Side-chain replacements in a nanobody against a Flavobacteriaceae secretion protein

The target is a secretion protein from Flavobacteriaceae, or possibly one domain of it: MKTLKNILVGIALIATTLGLHANDARIIVSEENNVTITEENDLVEVSVLNTQQEMFQLLIISPEGKIVFDGFLGNEASLGKQFDFNSAAAGTYKFKFVTGSGATFSYDVTAGN

The starting nanobody, numbered sequentially along its chain, is: QVQLQESGGGLVQAGGSLRLSCAASGNLSSFLLAGWYRQAPGKERELVAGISLLGSTYYADSVKGRFTISRDNAKNTVYLQMNSLKPEDTAVYYCAVIGGSIRSPSEGYLYWGQGTQVTVSS

Predicted complex (target, then binder):
Amino acid sequence: MKTLKNILVGIALIATTLGLHANDARIIVSEENNVTITEENDLVEVSVLNTQQEMFQLLIISPEGKIVFDGFLGNEASLGKQFDFNSAAAGTYKFKFVTGSGATFSYDVTAGN
Amino acid sequence: QVQLQESGGGLVQAGGSLRLSCAASGNLSSFLLAGWYRQAPGKERELVAGISLLGSTYYADSVKGRFTISRDNAKNTVYLQMNSLKPEDTAVYYCAVIGGSIRSPSEGYLYWGQGTQVTVSS
């Protein structure tokens, strides 16, 4: 089971969250393609500093190859979303980003139980 | 090889409706994102509506509530229903599709149609 939470992340919130989470969170991606991904206690947070204000889509693909999340993050200057992996099967999930200009990139995220 | 064919554009009076269709030809096993972009003279191309494989949708604020995007996966076709059209909606509309294997992060081709003109007279 996945639980999705929408978190609006501003510049001040991003800085506060990163400072607080630096001691408690595992950093998976640090500002690659303006994307930051962290994990703490099965909660995976995705943050995008979207200075170009282009549309971002995120797909999360399970280790078995199923799409378990498929959504638009938006086109605001700061994007964020949290994913609860507490009930997810343990494994490597692929977080694939697709932008409105057609760029694609992905990161492997080990999560779940 | 994939080709996109748009249809359904034309001239319409303000307040009217049009339905755009975009059919993919060739052997496309799946597509991850389909969208409609538009470009008015002297303006940059903008995404007006998008739809994901699982049916999540996006609409630009300027068209929200008036336009509806949908897809028929069996026909590899994407639709844009445009209602309550305004002169400001006048543009060339382009279908765009990102397709390829979901399992391969290096395989996301963006395919564009040739565009279809929509003209809304006042």
């Amino acid at each position: 089971m996945k639980t999705l939470k929408n978190i609006l992340v501003g510049i001040a919130l991003i800085a506060t969250t990163l400072g607080l989470h630096a001691n408690d969170a595992r950093i998976i991606v640090s500002e690659e393609n303006n994307v930051t991904i962290t994990e703490e206690n099965d909660l995976v947070e995705v943050s995008v500093l979207n200075t170009q204000q282009e549309m971002f889509q995120l797909l999360i693909i399970s280790p078995e190859g199923k799409i378990v999340f498929d959504g638009f993050l938006g086109n605001e200057a700061s994007l964020g979303k949290q994913f609860d992996f507490n009930s997810a099967a343990a494994g490597t999930y692929k977080f694939k980003f697709v932008t409105g200009s057609g760029a694609t990139f992905s990161y492997d995220v080990t999560a779940g139980n | 090889q994939v080709q996109l064919q748009e249809s359904g554009g034309g001239l319409v009076q303000a307040g009217g409706s049009l339905r755009l269709s975009c059919a993919a030809s060739g052997n496309l096993s799946s597509f991850l994102l389909a969208g409609w972009y538009r470009q008015a003279p002297g303006k940059e191309r903008e995404l007006v509506a998008g739809i994901s494989l699982l049916g999540s949708t996006y609409y630009a604020d300027s068209v929200k509530g008036r336009f509806t995007i949908s897809r028929d996966n069996a026909k590899n076709t994407v639709y844009l229903q445009m209602n309550s059209l305004k002169p400001e909606d006048t543009a060339v509309y382009y279908c765009a599709v990102i397709g390829g294997s979901i399992r391969s992060p290096s395989e996301g081709y963006l395919y564009w149609g040739q565009g279809t003109q929509v003209t809304v007279s006042s």

All structures and binding outcomes here are computed predictions, and none comes from an experiment.

1. Variant L53F is likely on par with the starting design in binding. The binder's Leu53, in CDR2, hydrogen-bonds to target Asp70 through its backbone, so the bond survives a change of side chain. Phe53 also rests against target Ile67, and binder Leu33 picks up target Val98. These added contacts bring no clear predicted benefit, and the starting sequence remains the working design.

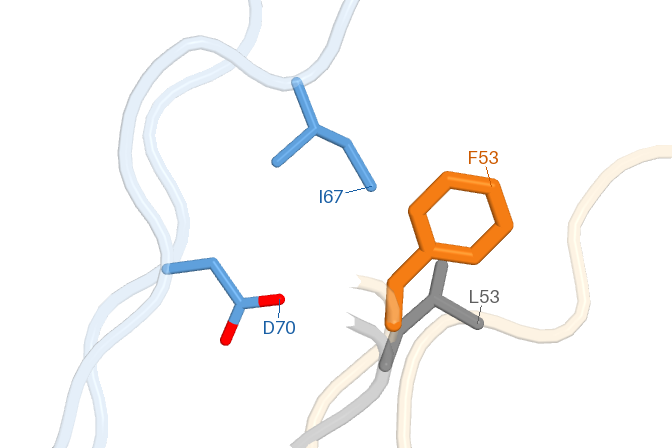
L53F beside target Ile67 and Asp70, with the old side chain in gray, the new one in orange and target residues in blue. Only one of the repeated predictions is pictured each time, with dashes for its possible hydrogen bonds; the text follows the consensus of the predictions, so the two can differ.

2. If the binder is edited by L110F, it is predicted to bind the target much more strongly. Leu110, in CDR3, lies against target Gly102, and Phe110 does the same. Glycine has no side chain and leaves the strand's backbone exposed, a flat surface that an aromatic ring may cover better than a branched leucine. Elsewhere, binder Leu32 gains a backbone hydrogen bond to target Gln57 and contact with Val98, and binder Tyr37 settles against target Gly100, although binder Leu33 loses Gln57. The gain may therefore owe something to a broader change in fit. This variant becomes the working design.

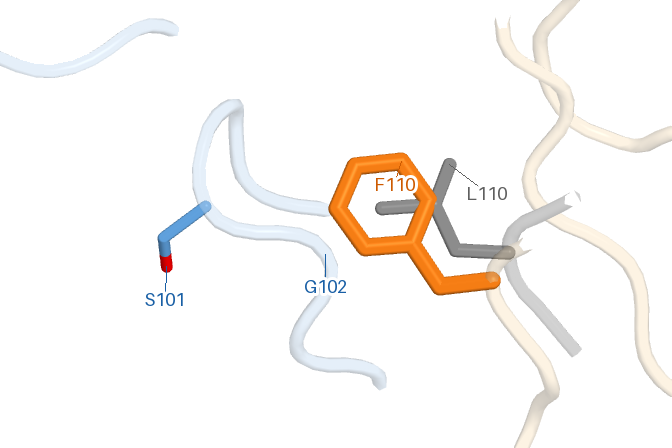
L110F with target Ser101 and Gly102.

3. Predicted engagement of the target wanes in the Y109I variant. Neither tyrosine nor isoleucine at this CDR3 position makes lasting contact with the target. The losses appear elsewhere: binder Tyr37 no longer packs against target Gly100, nor binder Ile98 against target Gly102. Tyr109 may help hold CDR3 in a shape that presents its neighbours well. The working design keeps it.

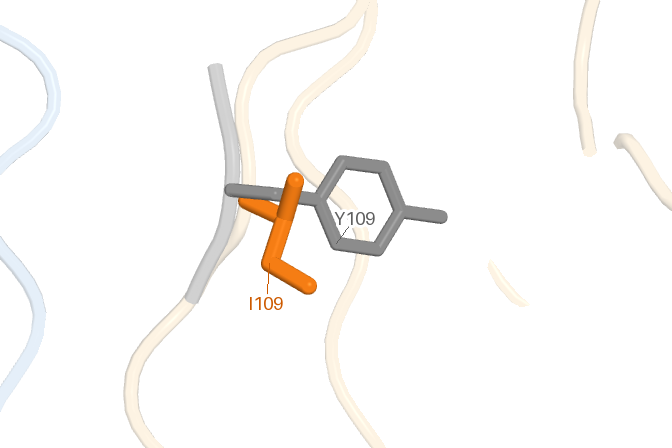
Y109I, with no target residue close enough to be drawn.

4. Variant S56H, Y58P, R103Y is likely far looser than the working design. In the binder's CDR2, Ser56 hydrogen-bonds to the backbone of target Asp70 and touches Phe72, while Tyr58 covers target Met55, Phe72 and Asn75 and hydrogen-bonds to the last. Arg103, in CDR3, only grazes target Glu64, Gly65 and Lys94. The variant cannot be placed reliably on the target, so its new contacts are unknown. Histidine may crowd the serine's site, and proline removes an aromatic ring while constraining the backbone, but the three effects cannot be separated. None is kept.

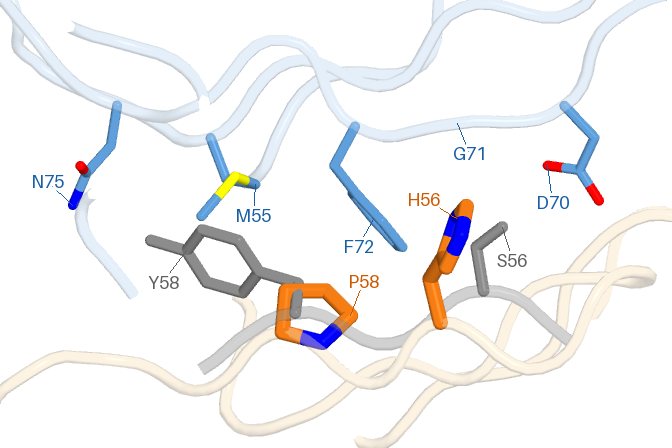
Y58P and S56H near target Met55, Asp70, Gly71, Phe72 and Asn75.

5. With L53F, Y58E and I102L together, the binder is expected to bind much less strongly. In the working design, binder Leu53 touches target Leu59 and Ile67, Tyr58 lies over target Met55, Phe72 and Asn75, and binder Ile102 in CDR3 meets target Ile61 and Ile67. No dependable binding arrangement emerges for the variant. L53F was neutral in the starting design, which casts suspicion on the other two: glutamate puts a charge against largely nonpolar neighbours, and leucine branches differently from isoleucine. Neither is tested alone here, and all three replacements are dropped.

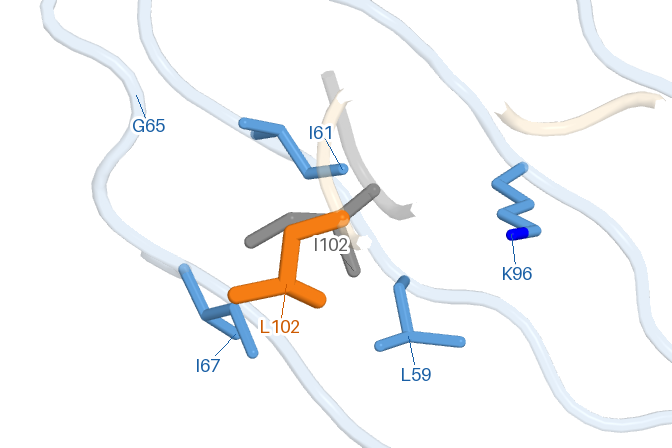
I102L among target Leu59, Ile61, Gly65, Ile67 and Lys96.

6. Modelled engagement of the target falls sharply in the I102V variant. The binder's Ile102 spans target Ile61 and Ile67, whereas valine, one carbon shorter, keeps Ile61 and touches Gly65 in place of Ile67. Binder Leu32 also loses target Val98, and binder Tyr58 loses its packing against target Asn75. With the surrounding residues as they are, the shorter side chain seems unable to reach both isoleucines without disturbing the wider fit. The working design is unchanged.

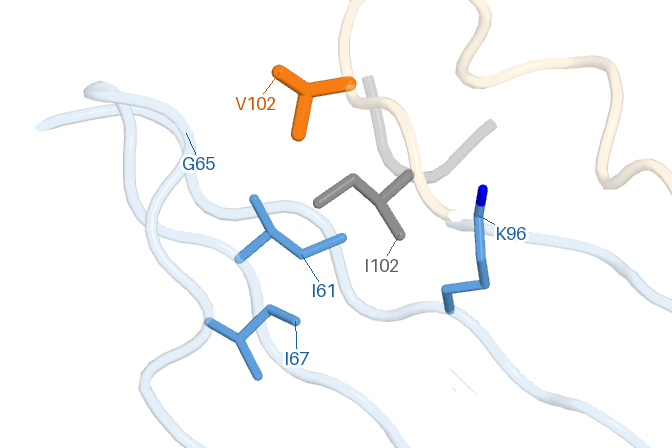
I102V with target Ile61, Gly65, Ile67 and Lys96.

7. Variant I98T is likely far looser than the working design. The binder's Ile98, in CDR3, sits against target Val98 and Gly102, on neighbouring strands. Threonine is also branched close to the backbone, but it is smaller and carries a hydroxyl, and the variant finds no convincing position on the target. In this design, with Leu33 in CDR1, the isoleucine may supply nonpolar bulk that nothing else makes up for. The replacement is not adopted.

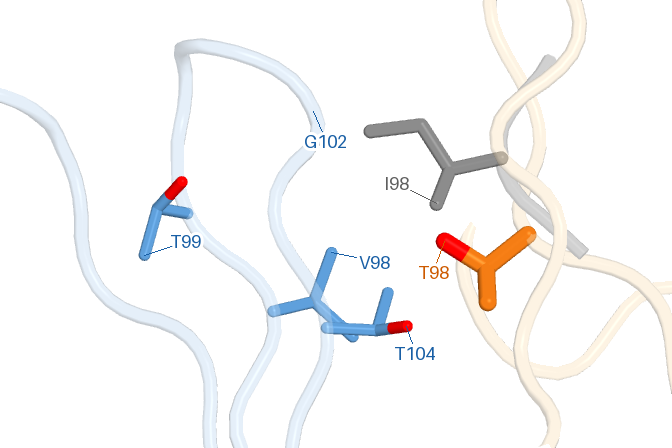
I98T near target Val98, Thr99, Gly102 and Thr104.

8. If the binder is edited by T57W, it is predicted to bind less strongly. Thr57 lies between two contacting residues of CDR2 but only brushes target Phe72, and the much larger tryptophan does no more. The contacts do not explain the decline, though they show that a bigger ring near the interface need not add packing. Thr57 stays.

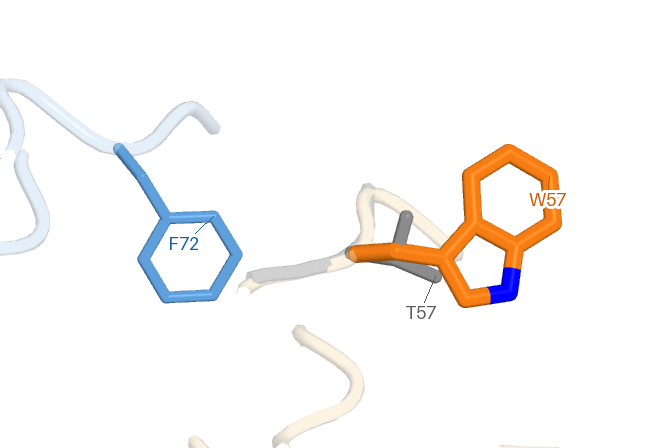
T57W beside target Phe72.

9. Computed engagement of the target drops steeply in the L54K variant. The binder's Leu54, in CDR2, packs against target Ile67 and Asp70 and hydrogen-bonds to Asp70 through its backbone. A lysine beside an aspartate might suggest a salt bridge, yet no reliable complex is predicted. The site probably needs leucine's compact nonpolar cover over Ile67 more than it needs a complementary charge. The working design retains Leu54.

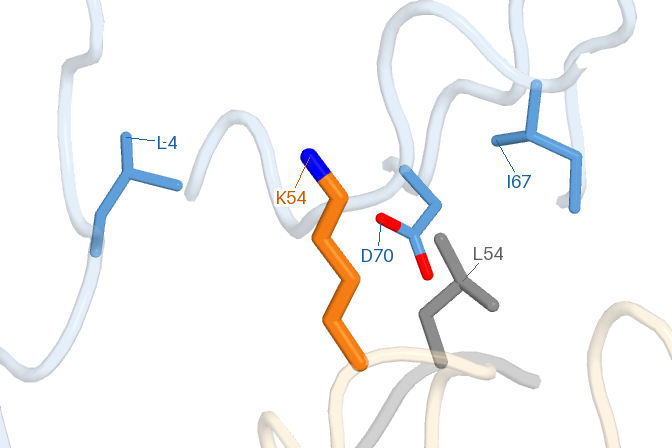
L54K with target Leu4, Ile67 and Asp70.

10. Variant Y58S, S101Y, F110L is likely far looser than the working design. Binder Ser58 keeps only target Phe72, giving up the tyrosine's contacts with Met55 and Asn75. In CDR3, binder Ser101 has a backbone hydrogen bond to target Lys96, whereas Tyr101 has no persistent contact. Binder Leu110 still touches target Gly102, but it undoes the favourable replacement of variant 2. Binder Leu33 gains target Val98, while binder Ile102 loses target Ile61. Each replacement could contribute to the decline, and none is carried forward.

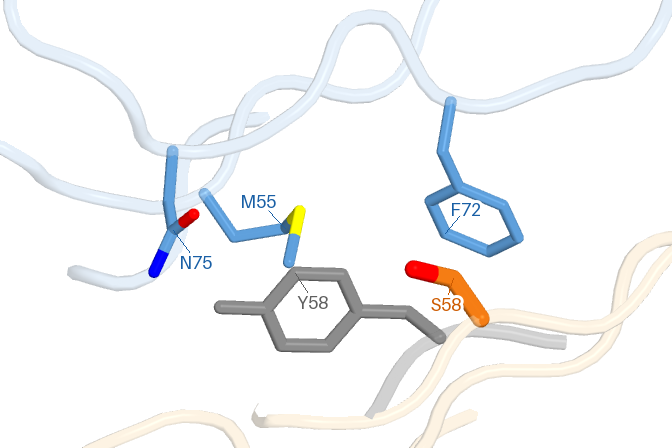
Y58S with target Met55, Phe72 and Asn75.

11. Edited by S56G, the binder is expected to bind much less strongly. Glycine removes the small side chain with which binder Ser56 hydrogen-bonds to the backbone of target Asp70 and touches Phe72. It also makes CDR2 more flexible. The variant has no trustworthy placement on the target, which suggests that the serine helps fix this loop against the strand. Ser56 is kept.

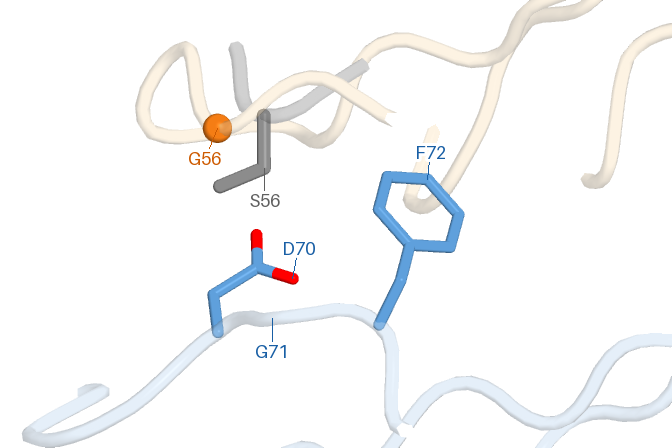
S56G near target Asp70, Gly71 and Phe72.

12. Predicted engagement of the target intensifies in the L33F, I98T, P105G variant. In CDR1, binder Leu33 touches only target Phe72, whereas Phe33 reaches Met55, Gln57, Phe72 and Val98. Binder Thr98 gives up the isoleucine's packing and merely skims target Val98 and Thr104. In CDR3, Pro105 hardly meets target Ser106, but Gly105 forms a backbone hydrogen bond to it, perhaps helped by the added flexibility. Since I98T alone was strongly unfavourable, its companions appear to compensate, possibly because the ring at 33 takes over the covering of target Val98. Their separate shares are unknown, and all three enter the working design.

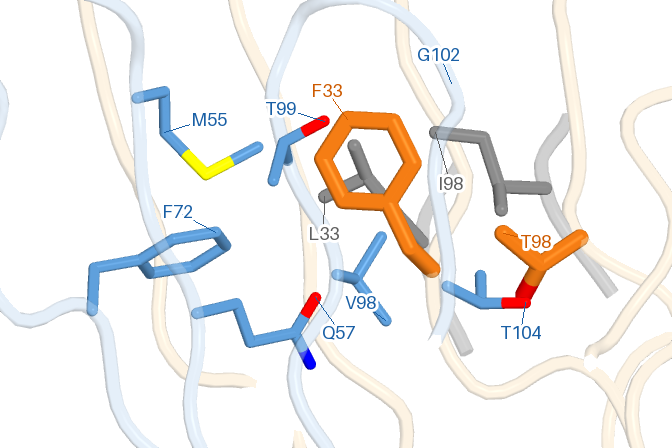
L33F and I98T with target Met55, Gln57, Phe72, Val98, Gly102 and Thr104.

13. Variant Y58F, S101D, I102V is likely tighter than the working design. Binder Phe58 lacks the tyrosine's hydrogen bond to target Asn75 but still packs against Met55, Phe72 and Asn75, and adds Gly74. Binder Asp101 makes a backbone hydrogen bond to target Lys96, which the serine only grazes in the preceding design. Its negative charge may suit the lysine too, although no salt bridge is seen. Binder Val102 now reaches both target Ile61 and Ile67, unlike in variant 6, so its fit seems to depend on its surroundings. Binder Leu53 gains target Leu59, binder Arg103 gains target Gly65, and binder Thr98 packs on target Val98 as Phe33 leaves it. The three replacements are adopted together, with no single one shown to be responsible.

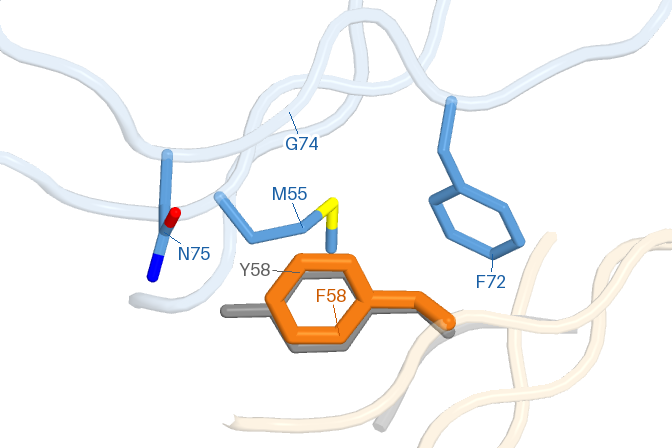
Y58F against target Met55, Phe72, Gly74 and Asn75.

14. If the binder is edited by T98I, it is predicted to bind about as strongly as before. Binder Thr98 packs against target Val98, and the restored isoleucine adds target Gly102 without a clear benefit. The exchange that mattered greatly in variant 7 thus matters little here, perhaps because the replacements adopted since then support this region. The working design keeps Thr98.

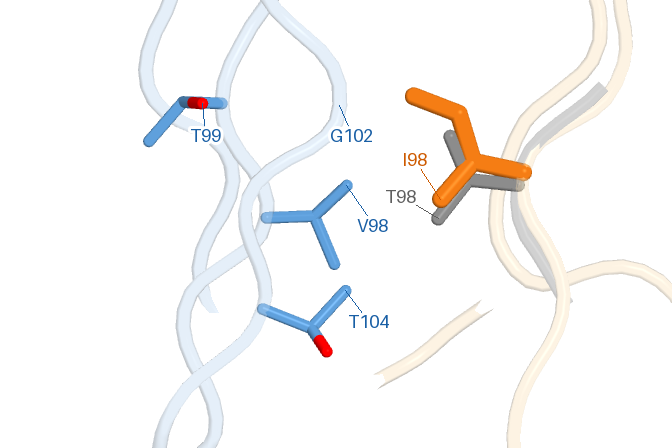
T98I near target Val98, Thr99, Gly102 and Thr104.

15. Modelled engagement of the target wanes severely in the G50Q, S52A, L54I variant. All three positions are in the binder's CDR2. Gly50 lies at the fringe of target Phe72, Ser52 hydrogen-bonds to target Asp70 and touches Phe72, and Leu54 covers target Ile67 and Asp70. The variant yields no credible arrangement of the complex. Glutamine adds bulk where there may be little room, alanine removes the bonding hydroxyl, and isoleucine moves the branch closer to the backbone. Any of these could unsettle the loop, and none is kept.

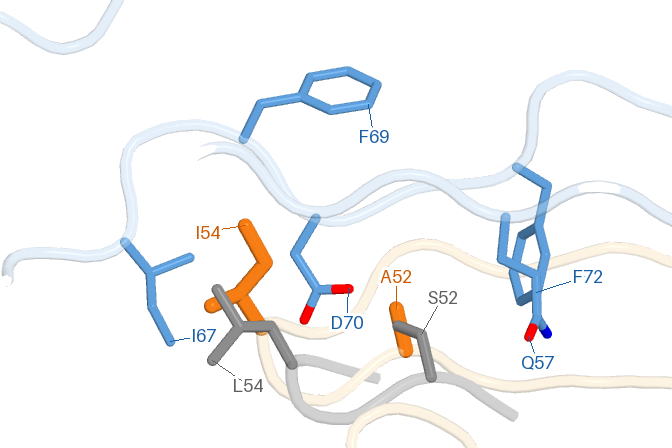
L54I and S52A with target Gln57, Ile67, Phe69, Asp70 and Phe72.

16. Variant F33I, L54K, F58L is likely far looser than the working design. Binder Ile33 keeps the phenylalanine's contacts with target Met55 and Phe72 and adds Gln57, Val98 and Thr99. Binder Leu58 touches the same residues as Phe58. Binder Lys54 holds on to target Asp70 but loses Ile67, and neighbouring Leu53 loses target Leu59 and Ile67. This loss of nonpolar packing fits the poor prediction for L54K alone, although removing two aromatic rings may also cost something. The working design stands.

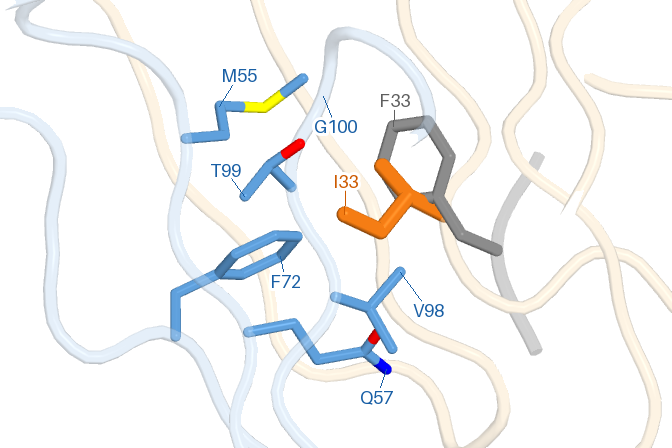
F33I among target Met55, Gln57, Phe72, Val98, Thr99 and Gly100.

The best design overall is variant 13, which carries L33F, Y58F, I98T, S101D, I102V, P105G and L110F and is predicted to bind far more strongly than the starting nanobody: QVQLQESGGGLVQAGGSLRLSCAASGNLSSFLFAGWYRQAPGKERELVAGISLLGSTFYADSVKGRFTISRDNAKNTVYLQMNSLKPEDTAVYYCAVTGGDVRSGSEGYFYWGQGTQVTVSS

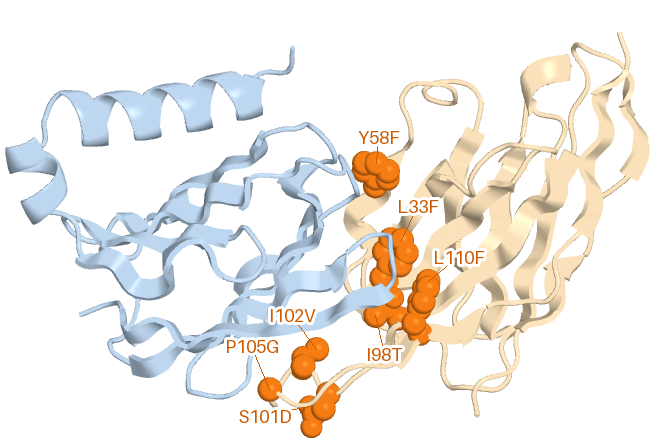
The whole final complex, with the target in pale blue, the binder in pale orange and side chains that differ from the start as orange spheres.

The predictions favor a binder that grips target Asp70 through CDR2 and covers the nonpolar surfaces around it. Small hydroxyl side chains suit binder positions 52 and 56, which hydrogen-bond to Asp70 along with the backbone of 53 and 54. Position 54 favors leucine against target Ile67, while 53 accepts leucine or, in the starting design, phenylalanine. The best design lays aromatic rings at 33 and 58 over target Met55 and Phe72, though neither position was varied alone. The clearest single gain is phenylalanine at 110, over target Gly102.

Binder position 102 offers a branched nonpolar side chain to target Ile61 and Ile67, and position 98 a branched one to target Val98. The smaller valine and threonine fare well there only in company with other replacements. Hydrogen bonds involving backbone atoms complete the modelled interface, linking binder Leu32 to target Gln57, Tyr37 to target Gly100, Asp101 and Ser104 to target Lys96, Arg103 to target Gly65, and Gly108 to target Thr104.

The predictions argue against lysine at binder position 54, glycine at 56, tryptophan at 57 and isoleucine in place of Tyr109. Every variant with a non-aromatic residue at 58 also fares poorly, though always alongside other replacements. Extra contacts do not by themselves improve predicted binding, and a replacement is best judged again whenever its surroundings change.